The target was an OmpA-like domain-containing protein from Rhodobacterales.

Target sequence: MPTVTFVFFDDGSAELTASAEDVLKDASRYVRGYENVSIVLAAHMTKAEDLAGNKIDAARFDAVHAKLVELGVDEEKITGGPVGPIEILDTESDNGAADRRVDVGFIVTAP

Starting antibody Fv, numbered sequentially along each chain: VH: QVQLVQSGAEVKKPGSSVKVSCKASGGSFRRQTISWVRQAPGQGLEWMGGIIIMFDVANYAQKFQGRVTITADESTSTAYMELSSLRSEDTAVYYCARLLFLLGKQFLDVWGKGTTVTVSS VL: QSVLTQPPSVSAAPGQKVTISCSGSSSNIGVGGVSWYQQLPGTAPKLLIYDNNKRPSGIPDRFSGSKSGTSATLGITGLQTGDEADYYCGTWDEFLFIGVVFGGGTKLTVL

This is the structural model for those sequences.
């Protein structure tokens, strides 16, 4: 299992797609299978979505968090939150579809 | 924009610990990810670990697991790297650097000037 | 093995062109963005190229980067004596949560 996987969203949406739900089912099985594995969520948005002012990154975090809890992941194993639009060096104002996502990171601690 | 200022040079004995500081300015500290990279004399760059400050989540290279602790203090905008059980081969320059974390594209865009740690008997 | 391989040294005369190779694997260069770092003698490394071929502000266009499959290349044209430095490639490895795996470095000598 890679240490990071991704959940993507449609423009201006925090609704989980079928492919996002499949990613989260796999993530749930992995985390629930090991006591020393936990999840960190980093929820993103585009710069255009940020200017719209609806805090869609927070809504994306909430949707993914709620889905993982529904799938049986203990809340104490989940951390993270909204991180806003990604500030990249001086070359990009908006990364588009790539920024409509939640990063799902797996933290493996030593036994 | 973001600048990283590191603590001064250290001379340590084998078996002891060192704690290097990295003070950030010119940006939102809690939104940053800080990495630590070392370079032994005449050698290449070696990533040691890093911390996602907002989430207080640290991750370490396997080689250093168990000897390194990376922390951050939001009230002082300072990250720390502590390396324990020092040996002579830990003699190196230790850099802090900001890790830009973008969808599998990670790179170190701002670097501190380095902290020389010398381990000698 | 996730070690990135670079030639230990390259040299060329002022005004000429040089390339520096970086070889990795499907788990790192194959999936991650490649970055290049310049380390002038006695100084900290500096980001030279990111995301395969992009330059931060202040890096002249005689520095270029490219990636193909599991390999990457740094190109430097119009060599100057001030380009004499160590050059490192770096990338993400999908089995690291956060971090950069580096190449062994290439010493550029301008003769």
């Amino acid at each position: 299992m890679p240490t990071v996987t991704f959940v993507f969203f449609d423009d201006g949406s925090a609704e989980l797609t079928a492919s996002a739900e499949d990613v989260l089912k796999d993530a749930s099985r992995y985390v629930r299978g090991y006591e020393n594995v936990s999840i960190v969520l980093a929820a993103h948005m585009t710069k255009a979505e940020d200017l719209a002012g609806n805090k869609i990154d927070a809504a994306r975090f909430d949707a993914v968090h709620a889905k993982l809890v529904e799938l049986g992941v203990d809340e104490e194993k989940i951390t993270g939150g909204p991180v806003g639009p990604i500030e990249i060096l001086d070359t990009e104002s908006d990364n588009g579809a790539a920024d409509r996502r939640v990063d799902v990171g797996f933290i493996v601690t030593a036994p | 924009q973001v600048q990283l200022v590191q603590s001064g040079a250290e001379v340590k004995k084998p078996g002891s610990s060192v704690k290097v500081s990295c003070k950030a300015s010119g940006g939102s500290f809690r939104r940053q990810t800080i990495s630590w990279v070392r370079q032994a004399p005449g050698q290449g760059l070696e990533w040691m670990g890093g911390i996602i400050i907002m989430f207080d989540v640290a991750n370490y290279a396997q080689k250093f697991q168990g000897r390194v602790t990376i922390t951050a203090d939001e009230s002082t905008s300072t990250a720390y790297m502590e390396l324990s059980s020092l040996r002579s081969e830990d003699t190196a320059v230790y850099y802090c650097a900001r890790l830009l974390f973008l969808l599998g594209k990670q790179f170190l865009d701002v670097w501190g000037k380095g902290t020389t740690v010398t381990v000698s008997s | 093995q996730s070690v990135l391989t670079q030639p230990p040294s390259v040299s060329a005369a002022p005004g000429q062109k040089v390339t520096i190779s970086c070889s990795g694997s499907s788990s790192n260069i194959g999936v991650g963005g490649v970055s290049w770092y310049q380390q002038l003698p006695g100084t900290a490394p500096k980001l030279l190229i990111y995301d395969n071929n992009k330059r931060p502000s202040g890096i002249p266009d005689r520095f270029s980067g490219s990636k193909s499959g599991t390999s990457a290349t740094l190109g430097i044209t119009g060599l100057q004596t001030g380009d004499e430095a160590d050059y490192y490639c770096g990338t993400w490895d999908e089995f690291l949560f956060i971090g950069v795996v580096f190449g062994g470095g290439t010493k550029l000598t301008v003769l």

All structures and outcomes here were computed predictions, and none was measured.

## Variant 1: Leu102, Phe95 and Leu96

We began with heavy-chain Leu102Val and light-chain Phe95Tyr and Leu96Pro. Leu102 had rested on target Ile86 and Phe95 on target Pro2, while Leu96 had made a backbone hydrogen bond to target Thr3.

The result was a predicted loss, with no reliable binding geometry. Proline lacks a backbone NH and may have disrupted that bond, though any of the swaps could have been responsible.

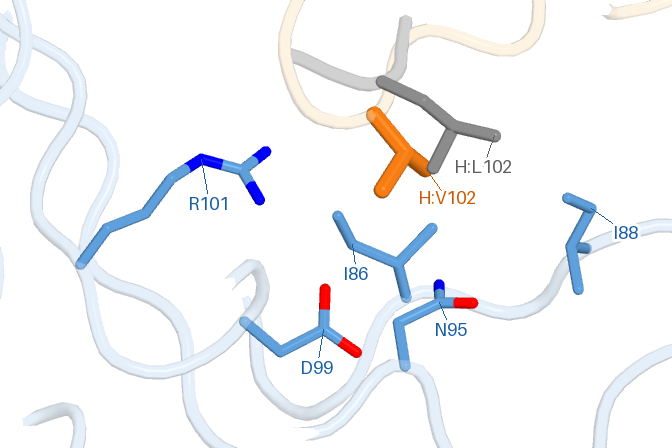
Heavy-chain Leu102Val is overlaid on the parent's pose near target Ile86 and Ile88, with the old side chain gray, the new one orange and target residues blue. The close-ups each come from a single predicted structure, whose polar contacts are dashed; some don't hold up in repeat predictions, and the text doesn't count them.

## Variant 2: Arg31, Tyr50 and Phe95

Next came heavy-chain Arg31Tyr with light-chain Tyr50Gln and Phe95Gln. Arg31 had hydrogen-bonded to the backbone of target Val83 and Pro85. Tyr50 had covered target Ile88 and Leu89, and Phe95 target Pro2.

A large predicted loss followed, and the antibody could not be placed with confidence. Removing aromatic rings from separate nonpolar patches was one plausible cause.

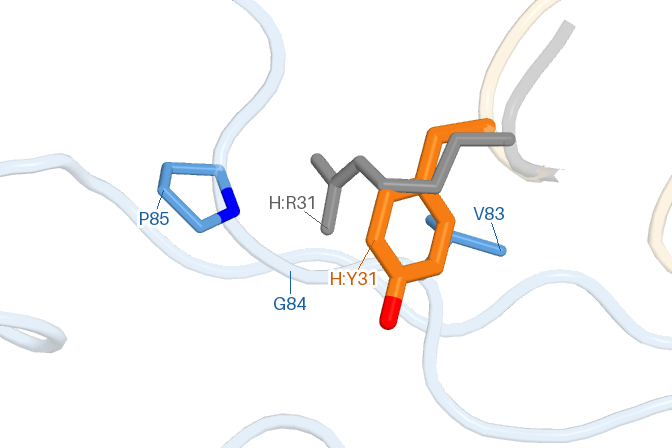
Heavy-chain Arg31Tyr is shown beside target Val83, Gly84 and Pro85.

## Variant 3: Gly104, Leu96 and Phe97

This variant combined heavy-chain Gly104Phe with light-chain Leu96Glu and Phe97Lys. Gly104 had grazed target Phe6, Leu96 had bonded to target Thr3, and Phe97 had lain across target Val4, Val40 and Gly105.

The predicted loss was large, and no trustworthy complex emerged. Burying lysine against valines would be costly, although that swap was not tested alone.

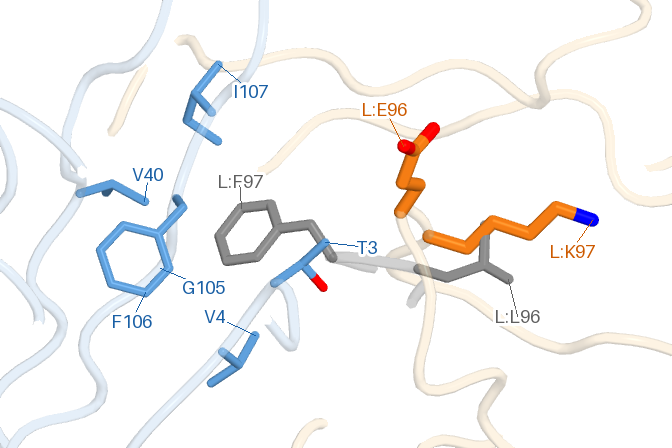
Light-chain Phe97Lys and Leu96Glu are overlaid on the parent's pose near target Thr3, Val4 and Val40.

## Variant 4: Phe95

Light-chain Phe95Asn stood alone, replacing the CDR-L3 ring that met target Pro2.

It brought a predicted loss and an uncertain pose. Aromatic rings sit well against proline, and a small polar amide probably could not supply that surface.

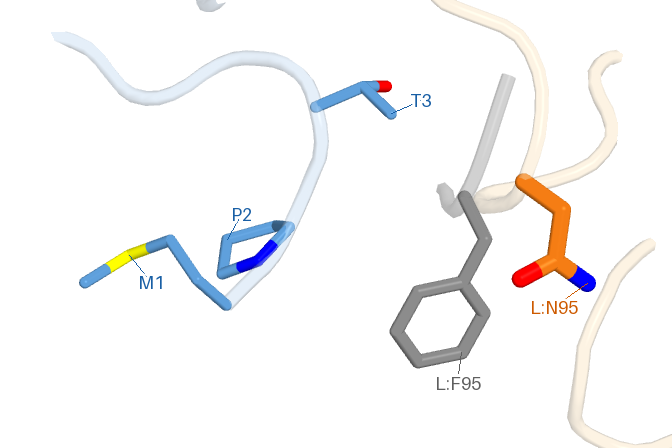
Light-chain Phe95Asn is shown with target Met1, Pro2 and Thr3.

## Variant 5: Leu100, Leu103 and Arg55

Here the swaps were heavy-chain Leu100Ile and Leu103Ile and light-chain Arg55Val. Leu100 had brushed target residues 87 to 89, and Leu103 had nestled among target Phe6, Phe8, Ala98 and Arg101. Arg55 had no lasting contact.

We saw a predicted loss, without a dependable pose. Isoleucine branches closer to the backbone than leucine does, so it may have fitted the pocket around Leu103 poorly.

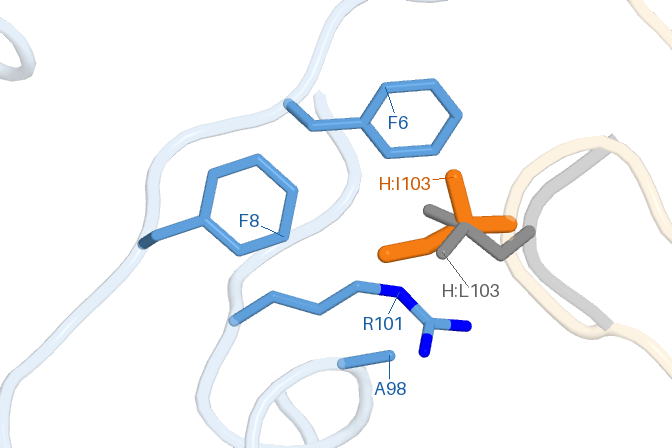
Heavy-chain Leu103Ile is shown among target Phe6, Phe8, Ala98 and Arg101.

## Variant 6: Met54, Phe55 and Gly104

We then had heavy-chain Met54Lys, Phe55Gly and Gly104Arg. In CDR-H2, Met54 had skimmed target Pro82 and Val83, while Phe55 had pressed against target residues 40 to 42, Gly80, Gly81 and Val83. Gly104 had only just reached target Phe6.

This gave a large predicted gain and became the parent sequence. The pose shifted: Lys54 formed a salt bridge with target Asp57 and leaned on Pro82 and Val83, Gly55 touched only lightly, and Arg104 lay against target Phe6. Heavy-chain Arg31 also paired with target Asp50, and Ile52 met target Val83. Removing the ring may have let the antibody settle where these contacts could form.

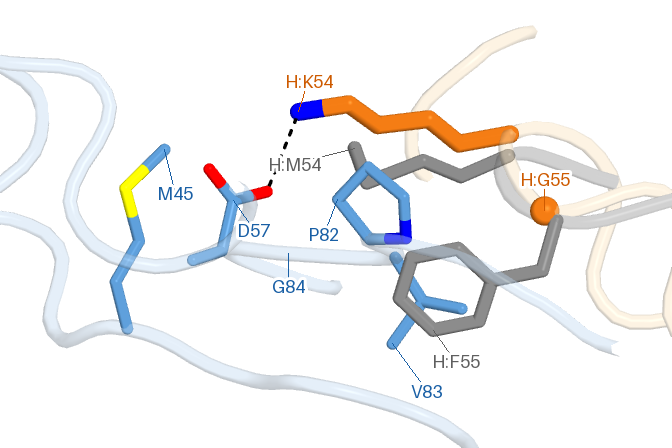
Heavy-chain Phe55Gly and Met54Lys are shown near target Asp57, Pro82 and Val83, with the old binder overlaid on the new pose.

## Variant 7: Arg31, Phe95 and Phe97

Heavy-chain Arg31Ser came with light-chain Phe95Leu and Phe97Gly. Arg31 had paired with target Asp50 and shared a backbone hydrogen bond with Glu87. Phe95 had grazed target Thr3, and Phe97 had covered target Val4, Val40, Asp103 and Gly105.

The outcome was a large predicted loss, with no credible pose. Glycine at 97 would leave a broad patch uncovered, making it a likely contributor.

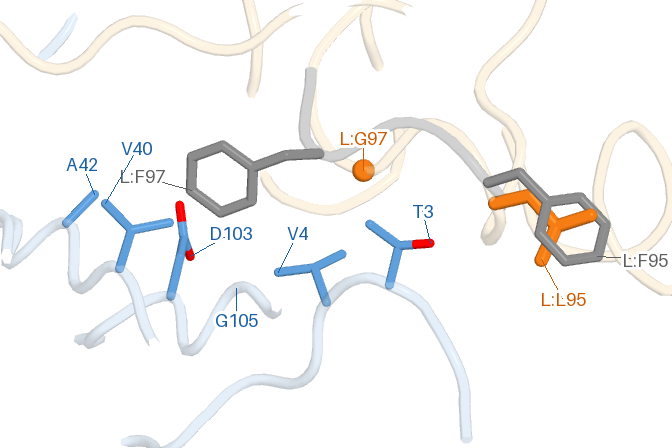
Light-chain Phe97Gly and Phe95Leu are shown near target Thr3, Val4 and Val40.

## Variant 8: Lys54

Heavy-chain Lys54Leu replaced the side chain that bridged to target Asp57 and rested on Pro82 and Val83.

On its own, it caused a large predicted loss. Leucine met target Gly81 and Pro82 but could make no salt bridge. Heavy-chain Ile52 also left target Val83, and Leu100 and Phe107 left target Leu89. Lysine's reach and charge apparently helped seat this parent as a whole.

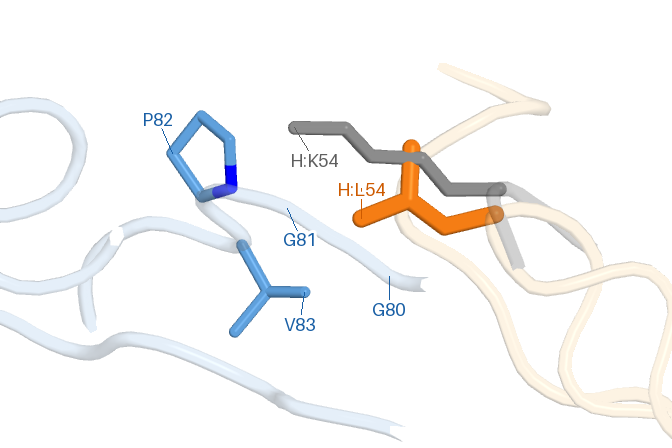
Heavy-chain Lys54Leu is shown along target Gly80 to Val83, with the old binder overlaid on the new pose.

## Variant 9: Arg98, Arg104 and Ser57

This one joined heavy-chain Arg98Leu and Arg104Gly to light-chain Ser57Tyr. Arg98 had brushed target Glu87, Arg104 had lain against target Phe6, and Ser57 had brushed target Thr91.

A large predicted loss left the pose unresolved. Losing arginines near acidic and aromatic partners could have hurt, as could the added bulk of tyrosine.

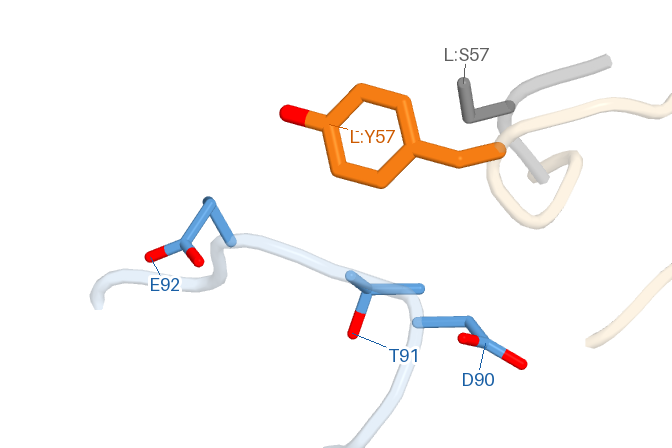
Light-chain Ser57Tyr is shown beside target Asp90, Thr91 and Glu92.

## Variant 10: Phe101

Heavy-chain Phe101Tyr added a hydroxyl to the CDR-H3 ring lying against target His44 and Ile86.

The prediction was essentially unchanged, and the swap was not kept. Tyrosine touched the same residues, suggesting that the ring did the work.

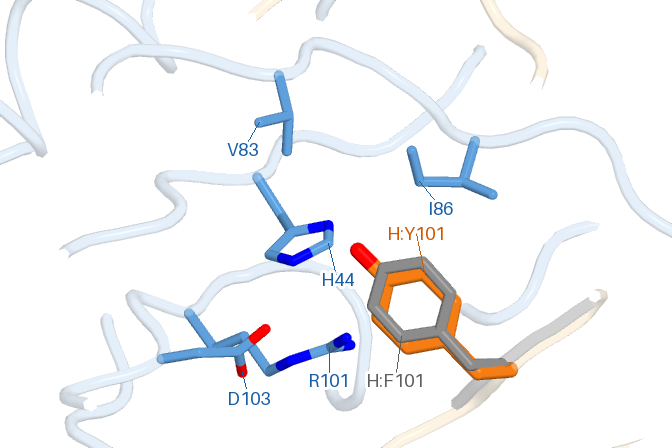
Heavy-chain Phe101Tyr is shown near target His44 and Ile86.

## Variant 11: Gly55

Heavy-chain Gly55Phe restored the starting residue where glycine had lightly touched target Gly80 to Val83.

The predicted loss was large. The ring contacted target Ala42, Gly80, Gly81 and Val83, but the pose shifted, and the salt bridges to target Asp50 and Asp57 disappeared. Phenylalanine seemed too bulky here, improving local contact at the expense of the wider fit.

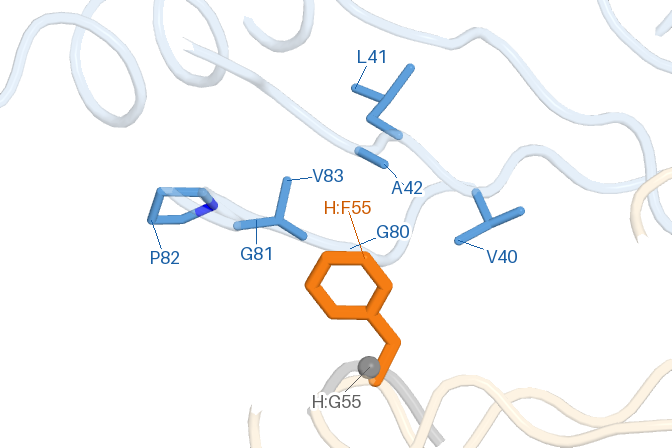
Heavy-chain Gly55Phe is shown near target Ala42, Gly80 and Val83, with the old binder overlaid on the new pose.

## Variant 12: Ile52

Heavy-chain Ile52Leu moved a branch in the side chain touching target Val83.

That produced a predicted gain and a new parent sequence. Leucine kept the Val83 contact. Heavy-chain Phe101 reached target Asp103 and light-chain Phe95 regained target Pro2, while heavy-chain Leu102 left target Asn95 and Ala98. A subtly better fit was plausible, but the contacts did not clearly explain it.

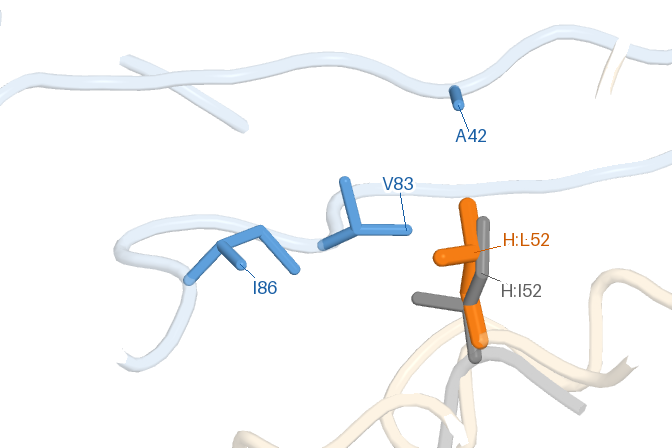
Heavy-chain Ile52Leu is shown with target Ala42, Val83 and Ile86.

## Variant 13: Arg98, Asp109 and Phe97

Heavy-chain Arg98Ser and Asp109Glu accompanied light-chain Phe97Tyr. Arg98 had skimmed target Glu87 and Leu89, Asp109 had touched target Leu89, and Phe97 had covered target Val4, Val40, Asp103 and Gly105.

Together they gave a large predicted loss. Glu109 and Tyr97 kept those contacts, and Tyr97 added a backbone hydrogen bond to target Thr3. Ser98 lost touch, however, and light-chain Lys54 lost its salt bridge to target Glu92. Weaker charge matching along this acidic loop may have contributed.

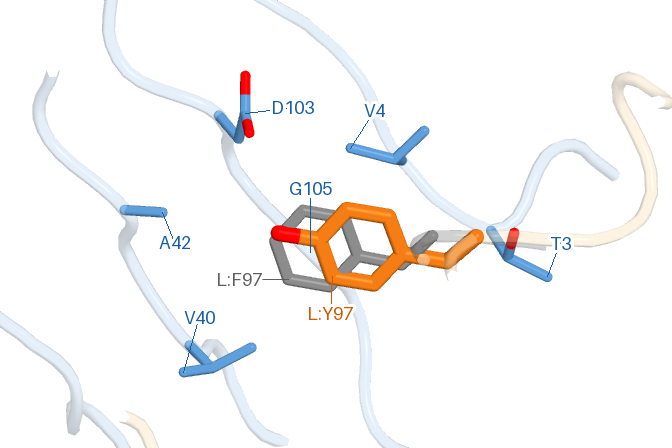
Light-chain Phe97Tyr is shown near target Thr3, Val4 and Val40.

## Variant 14: Arg31, Gly55 and Phe107

The swaps here were heavy-chain Arg31Pro, Gly55Val and Phe107Pro. Arg31 had bonded to target Asp50 and Glu87, Gly55 had grazed target Gly80 to Val83, and Phe107 had rested on target Leu89.

A predicted gain made this the parent sequence. Neither proline held a contact, but Val55 sat against target Gly80, Gly81 and Val83. Heavy-chain Gln32 now hydrogen-bonded to the backbone of target Val83 and Pro85, and Phe101 reached target Ala42. Heavy-chain Lys54 lost its bridge to target Asp57, so that bridge was not essential in every setting. Valine may have filled space without phenylalanine's bulk, and the prolines may have reshaped their loops; the credit could not be divided.

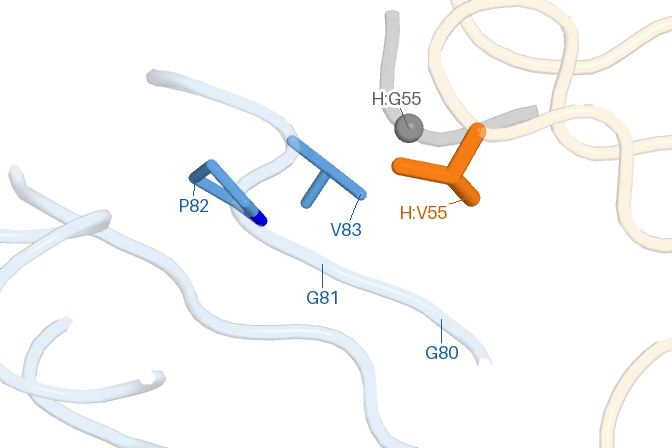
Heavy-chain Gly55Val is shown along target Gly80 to Val83.

## Variant 15: Leu102

Heavy-chain Leu102Phe enlarged the side chain resting on target Ile86.

Predicted binding stayed about level, so leucine remained. The ring also reached target Ile88, suggesting there was room here but little reward for filling it.

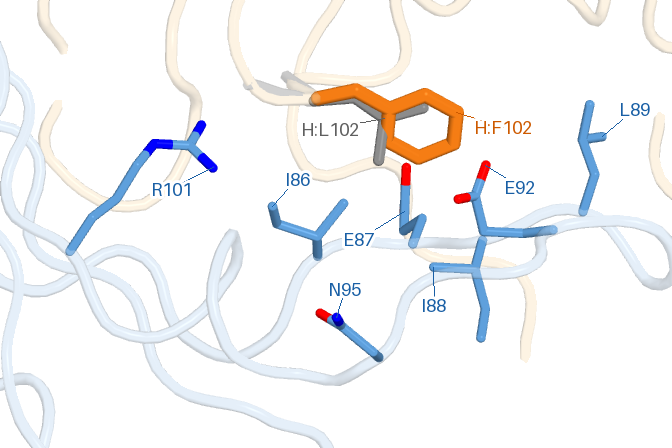
Heavy-chain Leu102Phe is shown near target Ile86 and Ile88.

## Variant 16: Gln32, Val57 and Tyr50

Heavy-chain Gln32Met and Val57Gln came with light-chain Tyr50Phe. Gln32 had bonded to the backbone of target Val83 and Pro85, and Val57 had brushed target Val40, Thr79, Gly80 and Ile107. Tyr50 had lain against target Leu89 and Glu92 and hydrogen-bonded to Thr91 and Glu92.

The result was a predicted loss. Gln57 met target Val40, but Met32 lost contact and Phe50 kept only target Leu89. The missing amide and hydroxyl, with their hydrogen bonds, were the likeliest explanation.

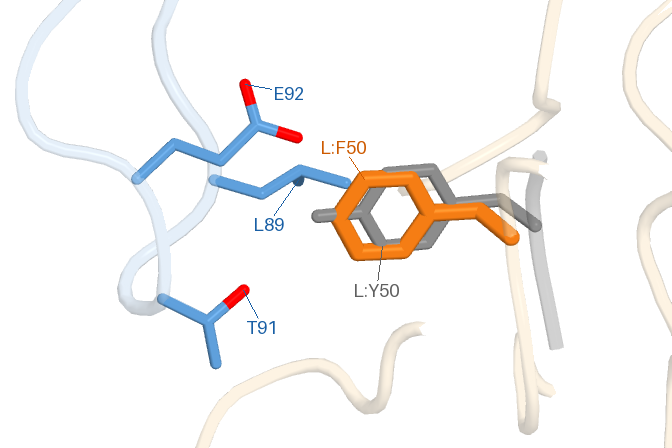
Light-chain Tyr50Phe is shown with target Leu89, Thr91 and Glu92.

## What the predictions favored

Variant 14 was the best overall, a large predicted gain over the start with a confidently modelled interface. It carried heavy-chain Arg31Pro, Ile52Leu, Met54Lys, Phe55Val, Gly104Arg and Phe107Pro.

Final sequence: VH: QVQLVQSGAEVKKPGSSVKVSCKASGGSFRPQTISWVRQAPGQGLEWMGGILIKVDVANYAQKFQGRVTITADESTSTAYMELSSLRSEDTAVYYCARLLFLLRKQPLDVWGKGTTVTVSS VL: QSVLTQPPSVSAAPGQKVTISCSGSSSNIGVGGVSWYQQLPGTAPKLLIYDNNKRPSGIPDRFSGSKSGTSATLGITGLQTGDEADYYCGTWDEFLFIGVVFGGGTKLTVL

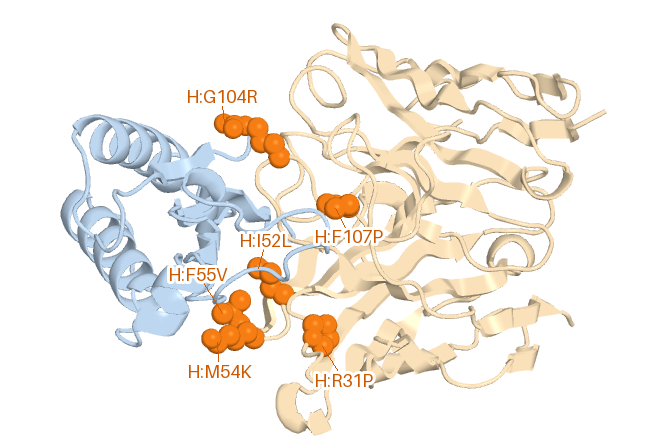
The final complex is shown with the target pale blue, the binder pale orange and side chains that differ from the start as orange spheres.

Around target Gly80 to Val83, the predictions favored heavy-chain leucine at 52, lysine at 54 and a small residue, valine or glycine, at 55. Heavy-chain Gln32 supplied hydrogen bonds to the neighboring target backbone.

The heavy-chain CDR-H3 offered an aromatic ring at 101 against target His44, leucine or phenylalanine at 102 against Ile86, Leu103 beside Phe6 and Phe8, and Arg104 against Phe6. Light-chain Trp92, Phe95 and Phe97 covered the target's N-terminal stretch and Val40. The acidic target loop from Glu87 to Glu92 was matched by charges and hydrogen-bond donors: heavy-chain Arg98 and light-chain Tyr50, Lys54 and Ser57.

The clearest things to avoid, each a predicted loss alone, were heavy-chain leucine at 54, heavy-chain phenylalanine at 55 and light-chain asparagine at 95. Grouped swaps also cautioned, less firmly, against replacing light-chain Phe97 or removing the polar groups of heavy-chain Gln32 and Arg98 and light-chain Tyr50. Added contact alone did not ensure a predicted gain; a side chain also had to suit the pose of the whole antibody.